# Antibody mutations at a helical site on a PhoU-like protein

The target is a PhoU-like phosphate transport system regulatory protein from Lactobacillales, possibly a single domain of it. Its site is mostly helical and mixes charged, polar and hydrophobic side chains.

Target sequence: MLRSQFEEDLEKLHNQFYAMGQEVLSQINRTVRAFVTHDRDLAKEVIEQDAEVNEYELKLEKKSFEIIALQQPVSQDLRTVLTVLKAVSDLERMGDHAVSIAEATIRMKGEERIPAVEEEIKKWDEMLKIS

Starting antibody Fv: VH: QVQLQQSGAELVKPGASVKLSCKASGYTDKLNLIYWVKQRPGQGLEWIGEILSGLGFINFNEKFKSKATLTVDKSSSTAYMQLSSLTSEDSAVYYCTRVYKKDYWGQGTLVTVSA VL: DIQMTQSPASLSVSVGETVTITCRASENVGTSLAWYQQKQGKSPQLLVYAASSLADGVPSRFSGSGSGTQYSLKINSLQSEDFGSYYCQHGNRVPLTFGGGTKLEIK

The two are predicted to dock like this:
Amino acid sequence: MLRSQFEEDLEKLHNQFYAMGQEVLSQINRTVRAFVTHDRDLAKEVIEQDAEVNEYELKLEKKSFEIIALQQPVSQDLRTVLTVLKAVSDLERMGDHAVSIAEATIRMKGEERIPAVEEEIKKWDEMLKIS
Amino acid sequence: QVQLQQSGAELVKPGASVKLSCKASGYTDKLNLIYWVKQRPGQGLEWIGEILSGLGFINFNEKFKSKATLTVDKSSSTAYMQLSSLTSEDSAVYYCTRVYKKDYWGQGTLVTVSA
Amino acid sequence: DIQMTQSPASLSVSVGETVTITCRASENVGTSLAWYQQKQGKSPQLLVYAASSLADGVPSRFSGSGSGTQYSLKINSLQSEDFGSYYCQHGNRVPLTFGGGTKLEIK
Repeated sequence: MLRSQFEEDLEKLHNQFYAMGQEVLSQINRTVRAFVTHDRDLAKEVIEQDAEVNEYELKLEKKSFEIIALQQPVSQDLRTVLTVLKAVSDLERMGDHAVSIAEATIRMKGEERIPAVEEEIKKWDEMLKIS
Repeated sequence: QVQLQQSGAELVKPGASVKLSCKASGYTDKLNLIYWVKQRPGQGLEWIGEILSGLGFINFNEKFKSKATLTVDKSSSTAYMQLSSLTSEDSAVYYCTRVYKKDYWGQGTLVTVSA
Repeated sequence: DIQMTQSPASLSVSVGETVTITCRASENVGTSLAWYQQKQGKSPQLLVYAASSLADGVPSRFSGSGSGTQYSLKINSLQSEDFGSYYCQHGNRVPLTFGGGTKLEIK
């Protein structure tokens, strides 16, 4: 069976999405560790890491729009591309919460946990349940 | 004043499973990142994985992902690690430790896998 | 995975000497590096965190240094209670690997 241009493009899109997912998971793991150990330098690395996540988001959005514009998928094929776009948005929000926790870690005074950080973690947990 | 009390030594047969416990005293509602560490006799330390007790996030060393299962019971402030399909390579002392600004280690649990 | 290469594997030294143990990371771990001491038959204990910060109650004869991929633990004026095994561990990303350890023995 010959592989269509749409199937090739969709496979590339999924591979890039997987790479973005791995980067966001890395942000999550590292931001939690930075917070609980009060590691300001690790927190700064998480914030800097966000540039890579943003780059993935831009690439994925551009590719998704190009597929829609050039190949005009319909019905289930269109829903497949739109599902990737929604998932990219969800990953970006998870990354934003990881960065917010990292920023709070840098500003933390003393050993107390900040209620605002706990709320960010809770919002984050709710997003994981939806996805 | 935080202390980690681990369950007692285990003598088990190959192929069995064992569930180790690590009880923290003094609190239940705080965010805790708990590590598990393996040390075979006369050898170094291996990081097995971690569990974030408040949210249940679990991360593993890939080497142990199919061997170990991590859980926590917040009501009893107890973390658990289950080791499955035991072999002689699993004979070791297993430590739990609580990651916080200060270092809190359990006393270790010796697991001996013997026919 | 980030590999931690620790050297030397063992040292035989006398009380009063100065000892340096090194740890090399295969990738940049910044300051997310800890040193642990383990006396025979005991749980490990934290000596140094964040590459150079002494944990509470650790004598000032211990010091940690380094950043990036190269780290050292220095023990000045070695005491009899300092013999045992020493491990570095990075905390930069999962898995949080340990170095192979350094066994510090009396002469």

All structures and binding outcomes here are computed, not measured. Numbering is sequential along each chain. Binder residues carry the label VH or VL, and unlabelled residues belong to the target. Each mutant is built from and compared with the incumbent, the best design so far.

## The loops around target R113 and R33

Our calculations indicate that VH L to D at position 31, N to S at position 32 and F to T at position 57 together disfavor complex formation. In the incumbent, VH L31 lies against R113, VH N32 grazes it, and VH F57 covers I28 and L128. The mutant has no reliable pose, so lost hydrophobic packing is only an inferred cause.

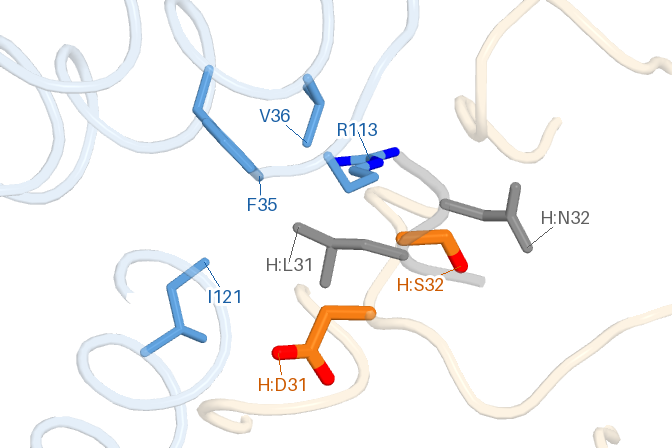
VH L to D at position 31 and N to S at position 32, with old side chains gray, new ones orange, and target F35, V36, R113 and I121 blue. Throughout, dashed lines are the polar contacts of just the one model drawn; some don't hold up in repeat predictions, and the text doesn't count them.

With VH Y to E at position 35, plus VL N to S at position 92 and L to M at position 96, the predicted grip is looser than before. VL N92 hydrogen-bonds to R30 and E45, while VL L96 and, marginally, VH Y35 touch R33. Serine may be too short to keep those bonds, but the new contacts are unresolved.

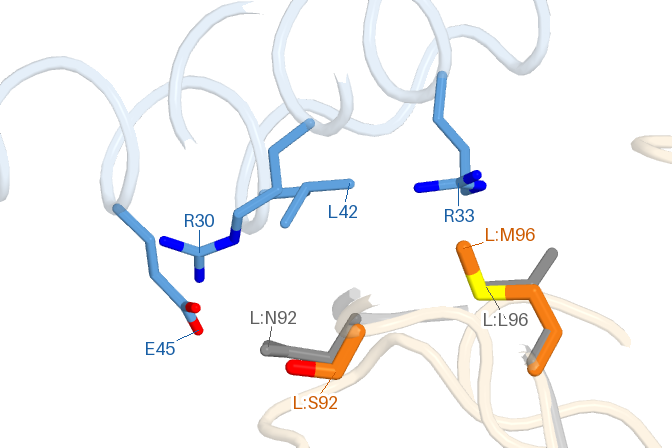
VL N to S at position 92 and L to M at position 96, overlaid on the incumbent's pose near R30, R33 and E45.

The mutant with VH F to E at position 57 and K to N at position 101 is expected to bind worse. It cannot be placed confidently. Glutamate would bring charge to hydrophobic I28 and L128, and asparagine cannot keep the salt bridge from VH K101 to E111.

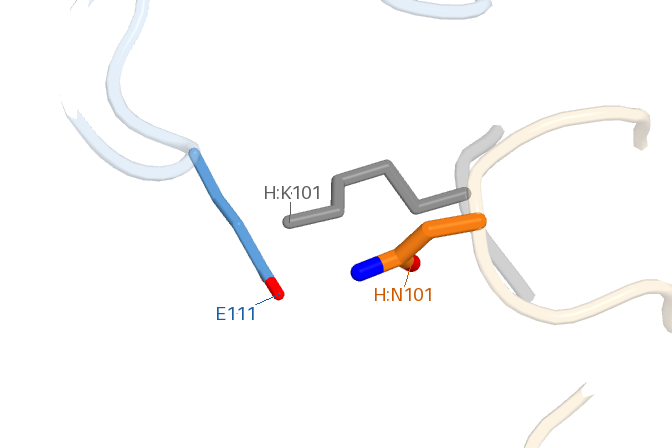
VH K to N at position 101, overlaid on the incumbent's pose near E111.

Calculations indicate that VH D to S at position 29 with VL G to Y at position 91 disfavors binding. VH D29 only brushes R113, as VL G91 does R33 and L42. Tyrosine may crowd that space, though no dependable model shows this.

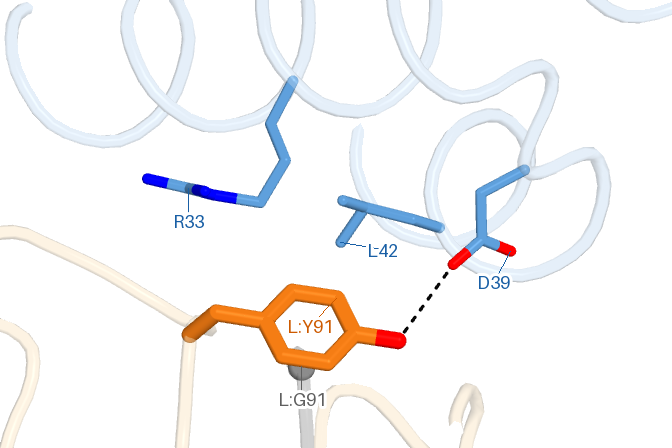
VL G to Y at position 91, with R33, D39 and L42.

With VH L to S at position 31 and E to Q at position 50, plus VL S to Y at position 32, the modelled grip loosens. The pose is uncertain. The mutations remove the charge that pairs VH E50 with R33, and may cost VH L31's packing against R113 and VL S32's hydrogen bond to D39.

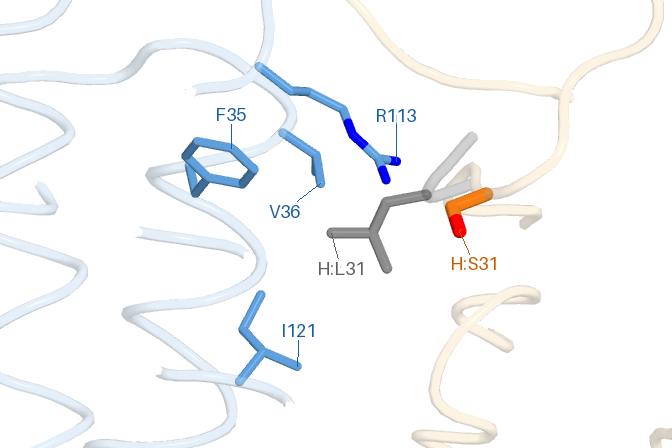
VH L to S at position 31, overlaid on the incumbent's pose near F35 and R113.

The mutant with VH L to M at position 31 and VL G to S at position 30 is predicted to bind worse. Methionine keeps a hydrophobic side chain where leucine meets R113, and VL G30 scarcely reaches E45. No clear pose emerges, and the contacts do not explain the loss.

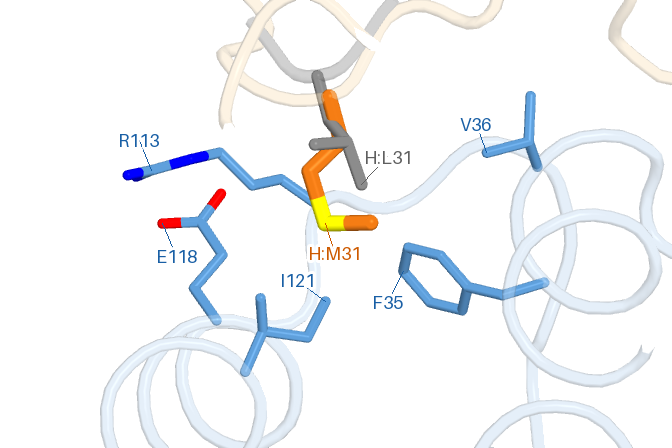
VH L to M at position 31, with F35, R113 and E118.

## CDR-L3 and the VH loops along the target R30 helix

Our calculations indicate that VL G to S at position 91 with R to Q at position 93 favors complex formation, and this mutant becomes the incumbent. VL Q93 still rests against R30 but no longer holds a positive charge beside it, which plausibly relieves repulsion. VL S91, like glycine, only skims R33 and L42, while VH F57 gains contact with V32. Neither mutation is tested alone.

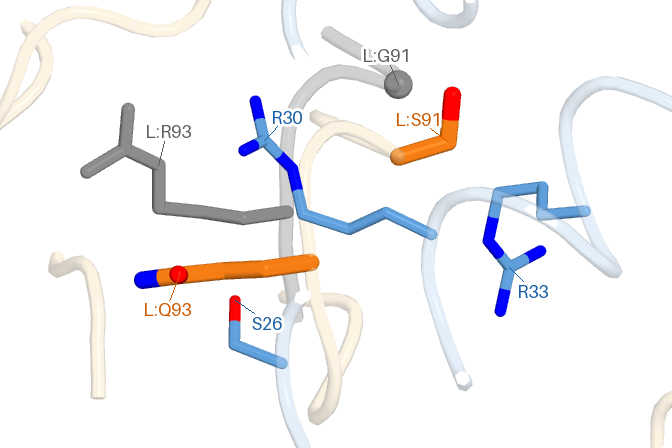
VL R to Q at position 93 and G to S at position 91, with S26, R30 and R33.

With VH Y to E at position 35, plus VL N to Y at position 92 and L to I at position 96, the predicted grip is far looser. In this incumbent, VH Y35 hydrogen-bonds to R33, which VL L96 grazes, and VL N92 bonds to R30 and E45. Disruption of this polar network is a likely cause, although the mutant's placement is unreliable.

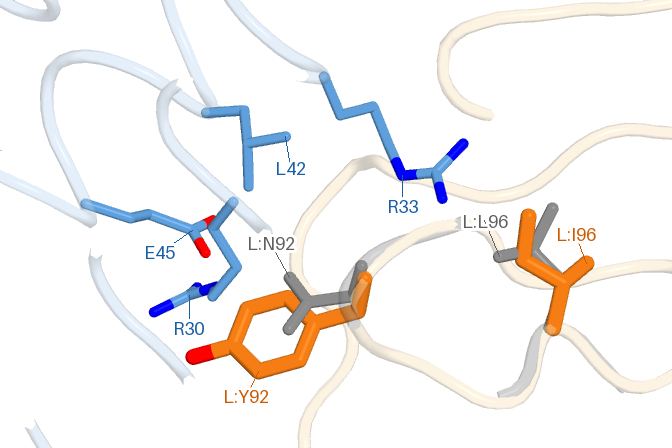
VL N to Y at position 92 and L to I at position 96, overlaid on the incumbent's pose near R30, R33 and E45.

The mutant with VH L to D at position 33 and G to K at position 56, plus VL S to Q at position 91, is expected to bind far worse. It yields no trustworthy pose. Aspartate would poorly replace VH L33's packing against R33 and V36. VH G56, near D125, and VL S91 make little contact and may lack room for long side chains.

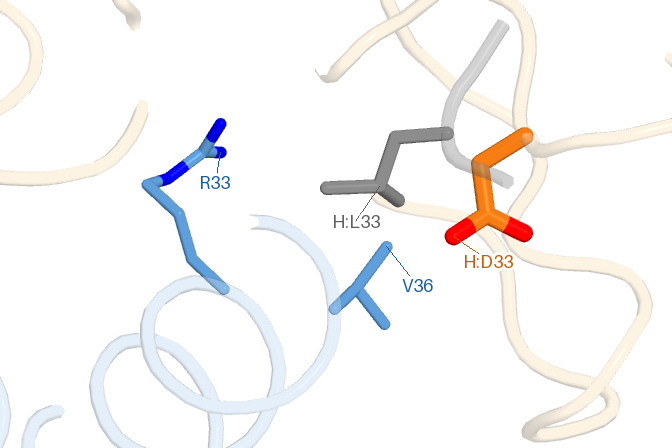
VH L to D at position 33, overlaid on the incumbent's pose near R33 and V36.

Calculations indicate that VH F to Q at position 57 with Y to R at position 100 strongly disfavors binding. VH F57 covers I28, V32 and L128, and VH Y100 hydrogen-bonds to E111. The new contacts are unknown, but every polar replacement of VH F57 occurs in a losing mutant, suggesting that its hydrophobic ring matters.

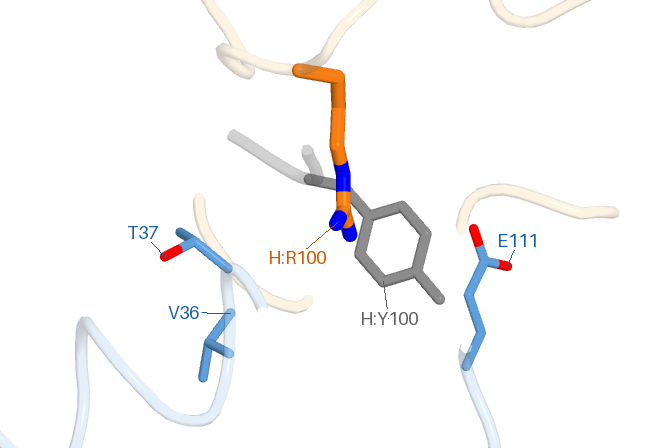
VH Y to R at position 100, overlaid on the incumbent's pose near V36, T37 and E111.

With VH N to Y at position 32 and VL S to V at position 91, the computed grip is far looser. VH N32 lightly touches V36, and VL S91 lightly touches R33 and L42. Added bulk may be responsible, but without a credible pose these faint contacts settle nothing.

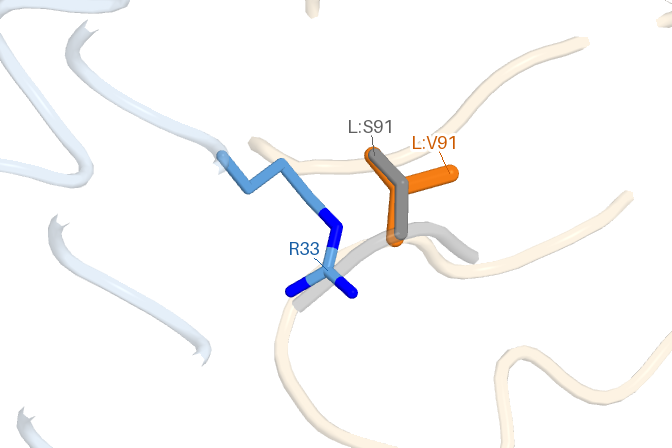
VL S to V at position 91, with R33.

## The edges near target E23 and E118

The mutant with VL G to K at position 30, N to D at position 92 and Q to R at position 93 is predicted to bind better and becomes the incumbent. Where glycine only grazed E45, VL K30 forms a salt bridge with E23 and lies against R30 and Q49. VL D92 trades hydrogen bonds to R30 and E45 for bonds to S26 and, through backbone, N29. VL R93 bonds to Q22 and leaves R30, which may explain why arginine is now acceptable.

The VH contacts shift too. VH L55 gains E118, and VH F57 exchanges I28 for I121 and D125. Target R33 loses its packing with VH L33 and its salt bridge with VH E50. No single mutation can take the credit.

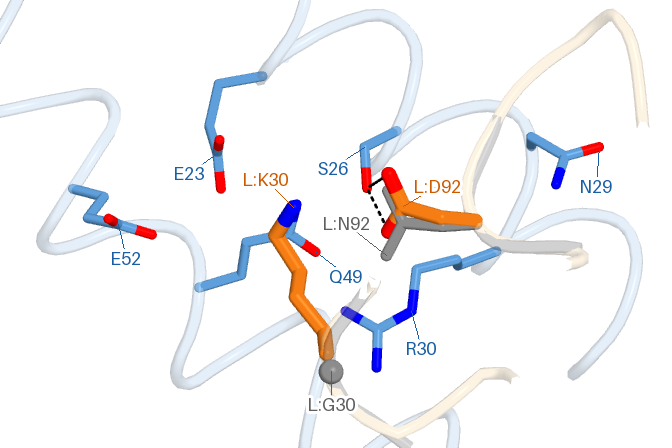
VL N to D at position 92 and G to K at position 30, with the old binder overlaid on the new pose near E23, S26, N29 and R30.

With VH L to Y at position 31 and L to I at position 55, plus VL K to G at position 30, the predicted grip is looser. VH Y31 keeps leucine's contacts with F35 and E118, adding R113 and a hydrogen bond to E118. However, VH I55 loses K122, VL G30 loses the E23 salt bridge, and VH Y100 loses its bond to E111. These losses apparently outweigh the gains.

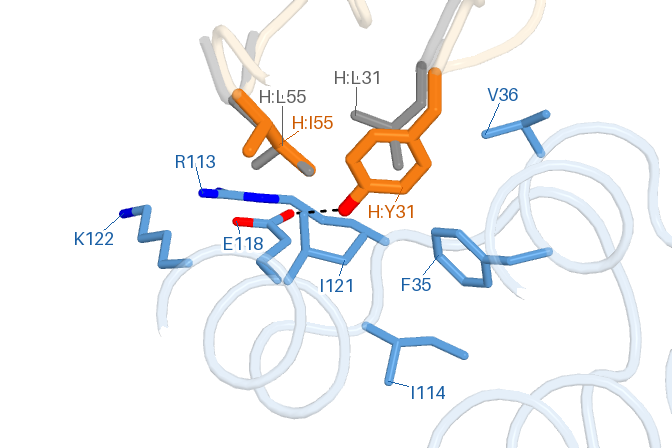
VH L to Y at position 31 and L to I at position 55, with F35, R113, E118, I121 and K122.

The mutant with VH L to K at position 31 and K to R at position 101, plus VL S to R at position 32, is expected to bind far worse. Its pose is unresolved. Lysine would put charge where VH L31 meets F35, and arginine could turn VL S32's hydrogen bond with R30 into repulsion. VH K101 has only a glancing contact with T37 to lose.

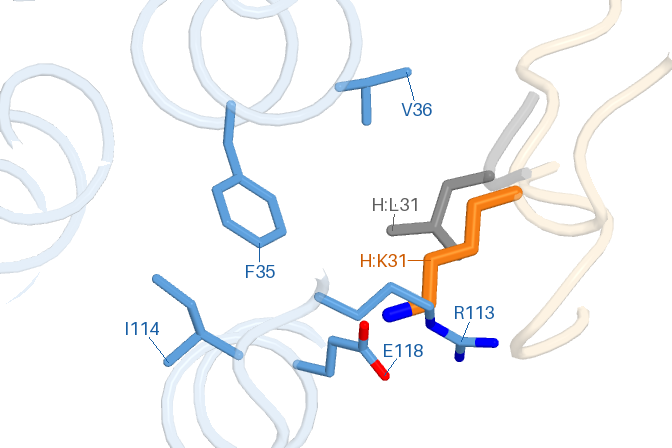
VH L to K at position 31, overlaid on the incumbent's pose near F35, R113 and E118.

Our calculations indicate that VH Y to F at position 35 and L to I at position 55, with VL K to I at position 30, disfavor complex formation. VH F35 lacks the hydroxyl that bonds to R33, and VH I55 loses I121. VL I30 still touches R30 but cannot pair with E23. Any of these losses could contribute.

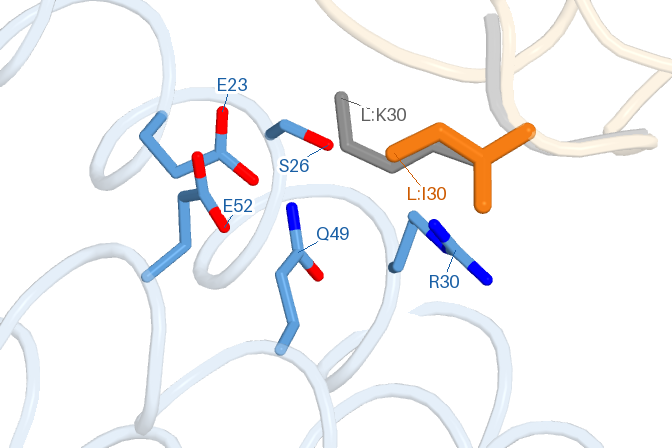
VL K to I at position 30, with E23, R30 and Q49.

With VL K to R at position 30 and R to K at position 93, the modelled grip is looser. VL R30 keeps the E23 salt bridge but loses Q49 and brings its charge close to target R30. VL K93 retains the hydrogen bond to Q22 without packing against it. Side-chain shape therefore seems to matter even when charge is conserved.

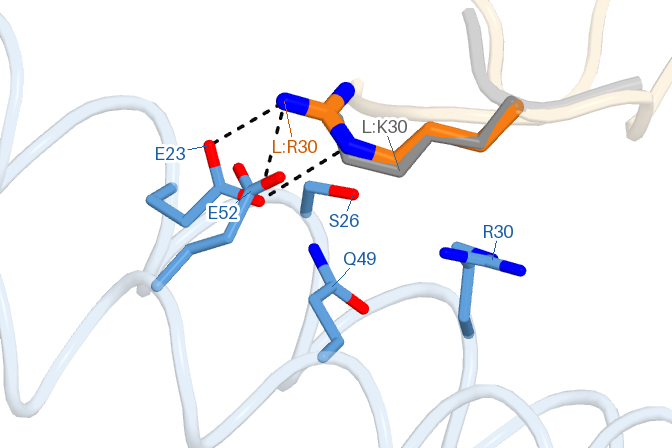
VL K to R at position 30, with target E23, R30 and Q49.

## CDR-H3 beside target V36 and T37

The mutant with VH V to L at position 99 and Y to N at position 100 is predicted to bind better and becomes the incumbent. VH L99 packs against V36 and T37, which valine hardly reaches. VH N100 gives up tyrosine's hydrogen bond and packing with E111 and only brushes V36 and T37. Leucine's longer reach is a plausible cause, though neither mutation is isolated.

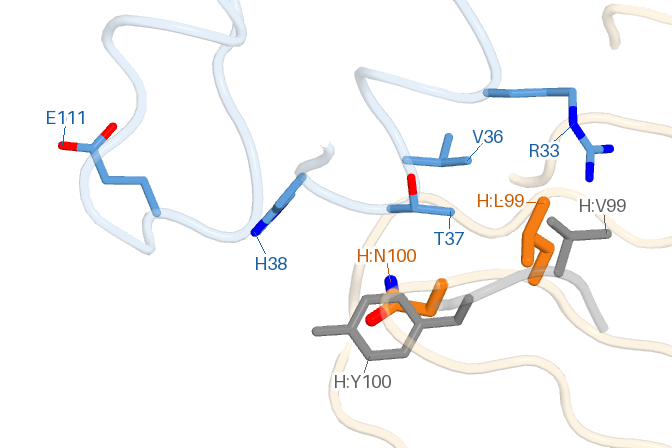
VH V to L at position 99 and Y to N at position 100, with V36, T37 and E111.

## The whole interface

This last mutant is the best overall, carrying VH L99 and N100 and VL K30, S91 and D92, with VL R93 restored. It is predicted to bind far better than the starting design, and its modelled interface is moderately confident.

Final design: VH: QVQLQQSGAELVKPGASVKLSCKASGYTDKLNLIYWVKQRPGQGLEWIGEILSGLGFINFNEKFKSKATLTVDKSSSTAYMQLSSLTSEDSAVYYCTRLNKKDYWGQGTLVTVSA VL: DIQMTQSPASLSVSVGETVTITCRASENVKTSLAWYQQKQGKSPQLLVYAASSLADGVPSRFSGSGSGTQYSLKINSLQSEDFGSYYCQHSDRVPLTFGGGTKLEIK

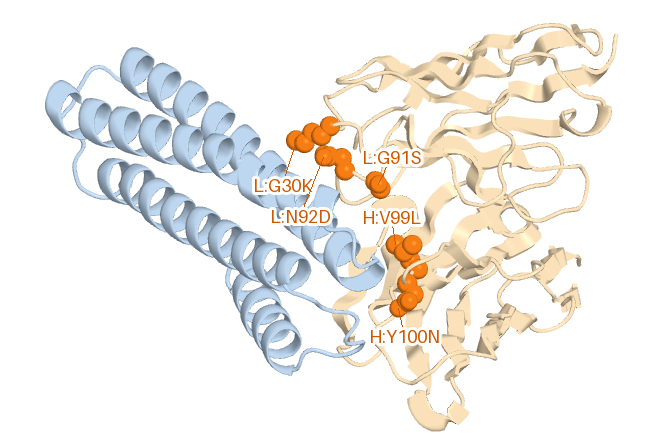
The final complex, with the target pale blue, the binder pale orange and side chains that differ from the start as orange spheres.

The predictions favor hydrophobic side chains on VH: VH L31 against F35 and E118, VH L52 and VH L55 around I121, VH F57 against D125 and L128, and VH L99 against V36 and T37. On VL they favor well-placed polar groups. VL K30 pairs with E23, VL S32 bonds to R30, the small VL S91 fits by N29 and R33, VL D92 bonds to S26 and N29, and VL R93 bonds to Q22.

They argue against polar or charged replacements at VH positions 31 and 57, isoleucine at VH position 55, loss of the VH Y35 hydroxyl, bulk at VL positions 32 and 91, and positive charge close to target R30. Because every mutant combines mutations, each of these preferences remains an inference.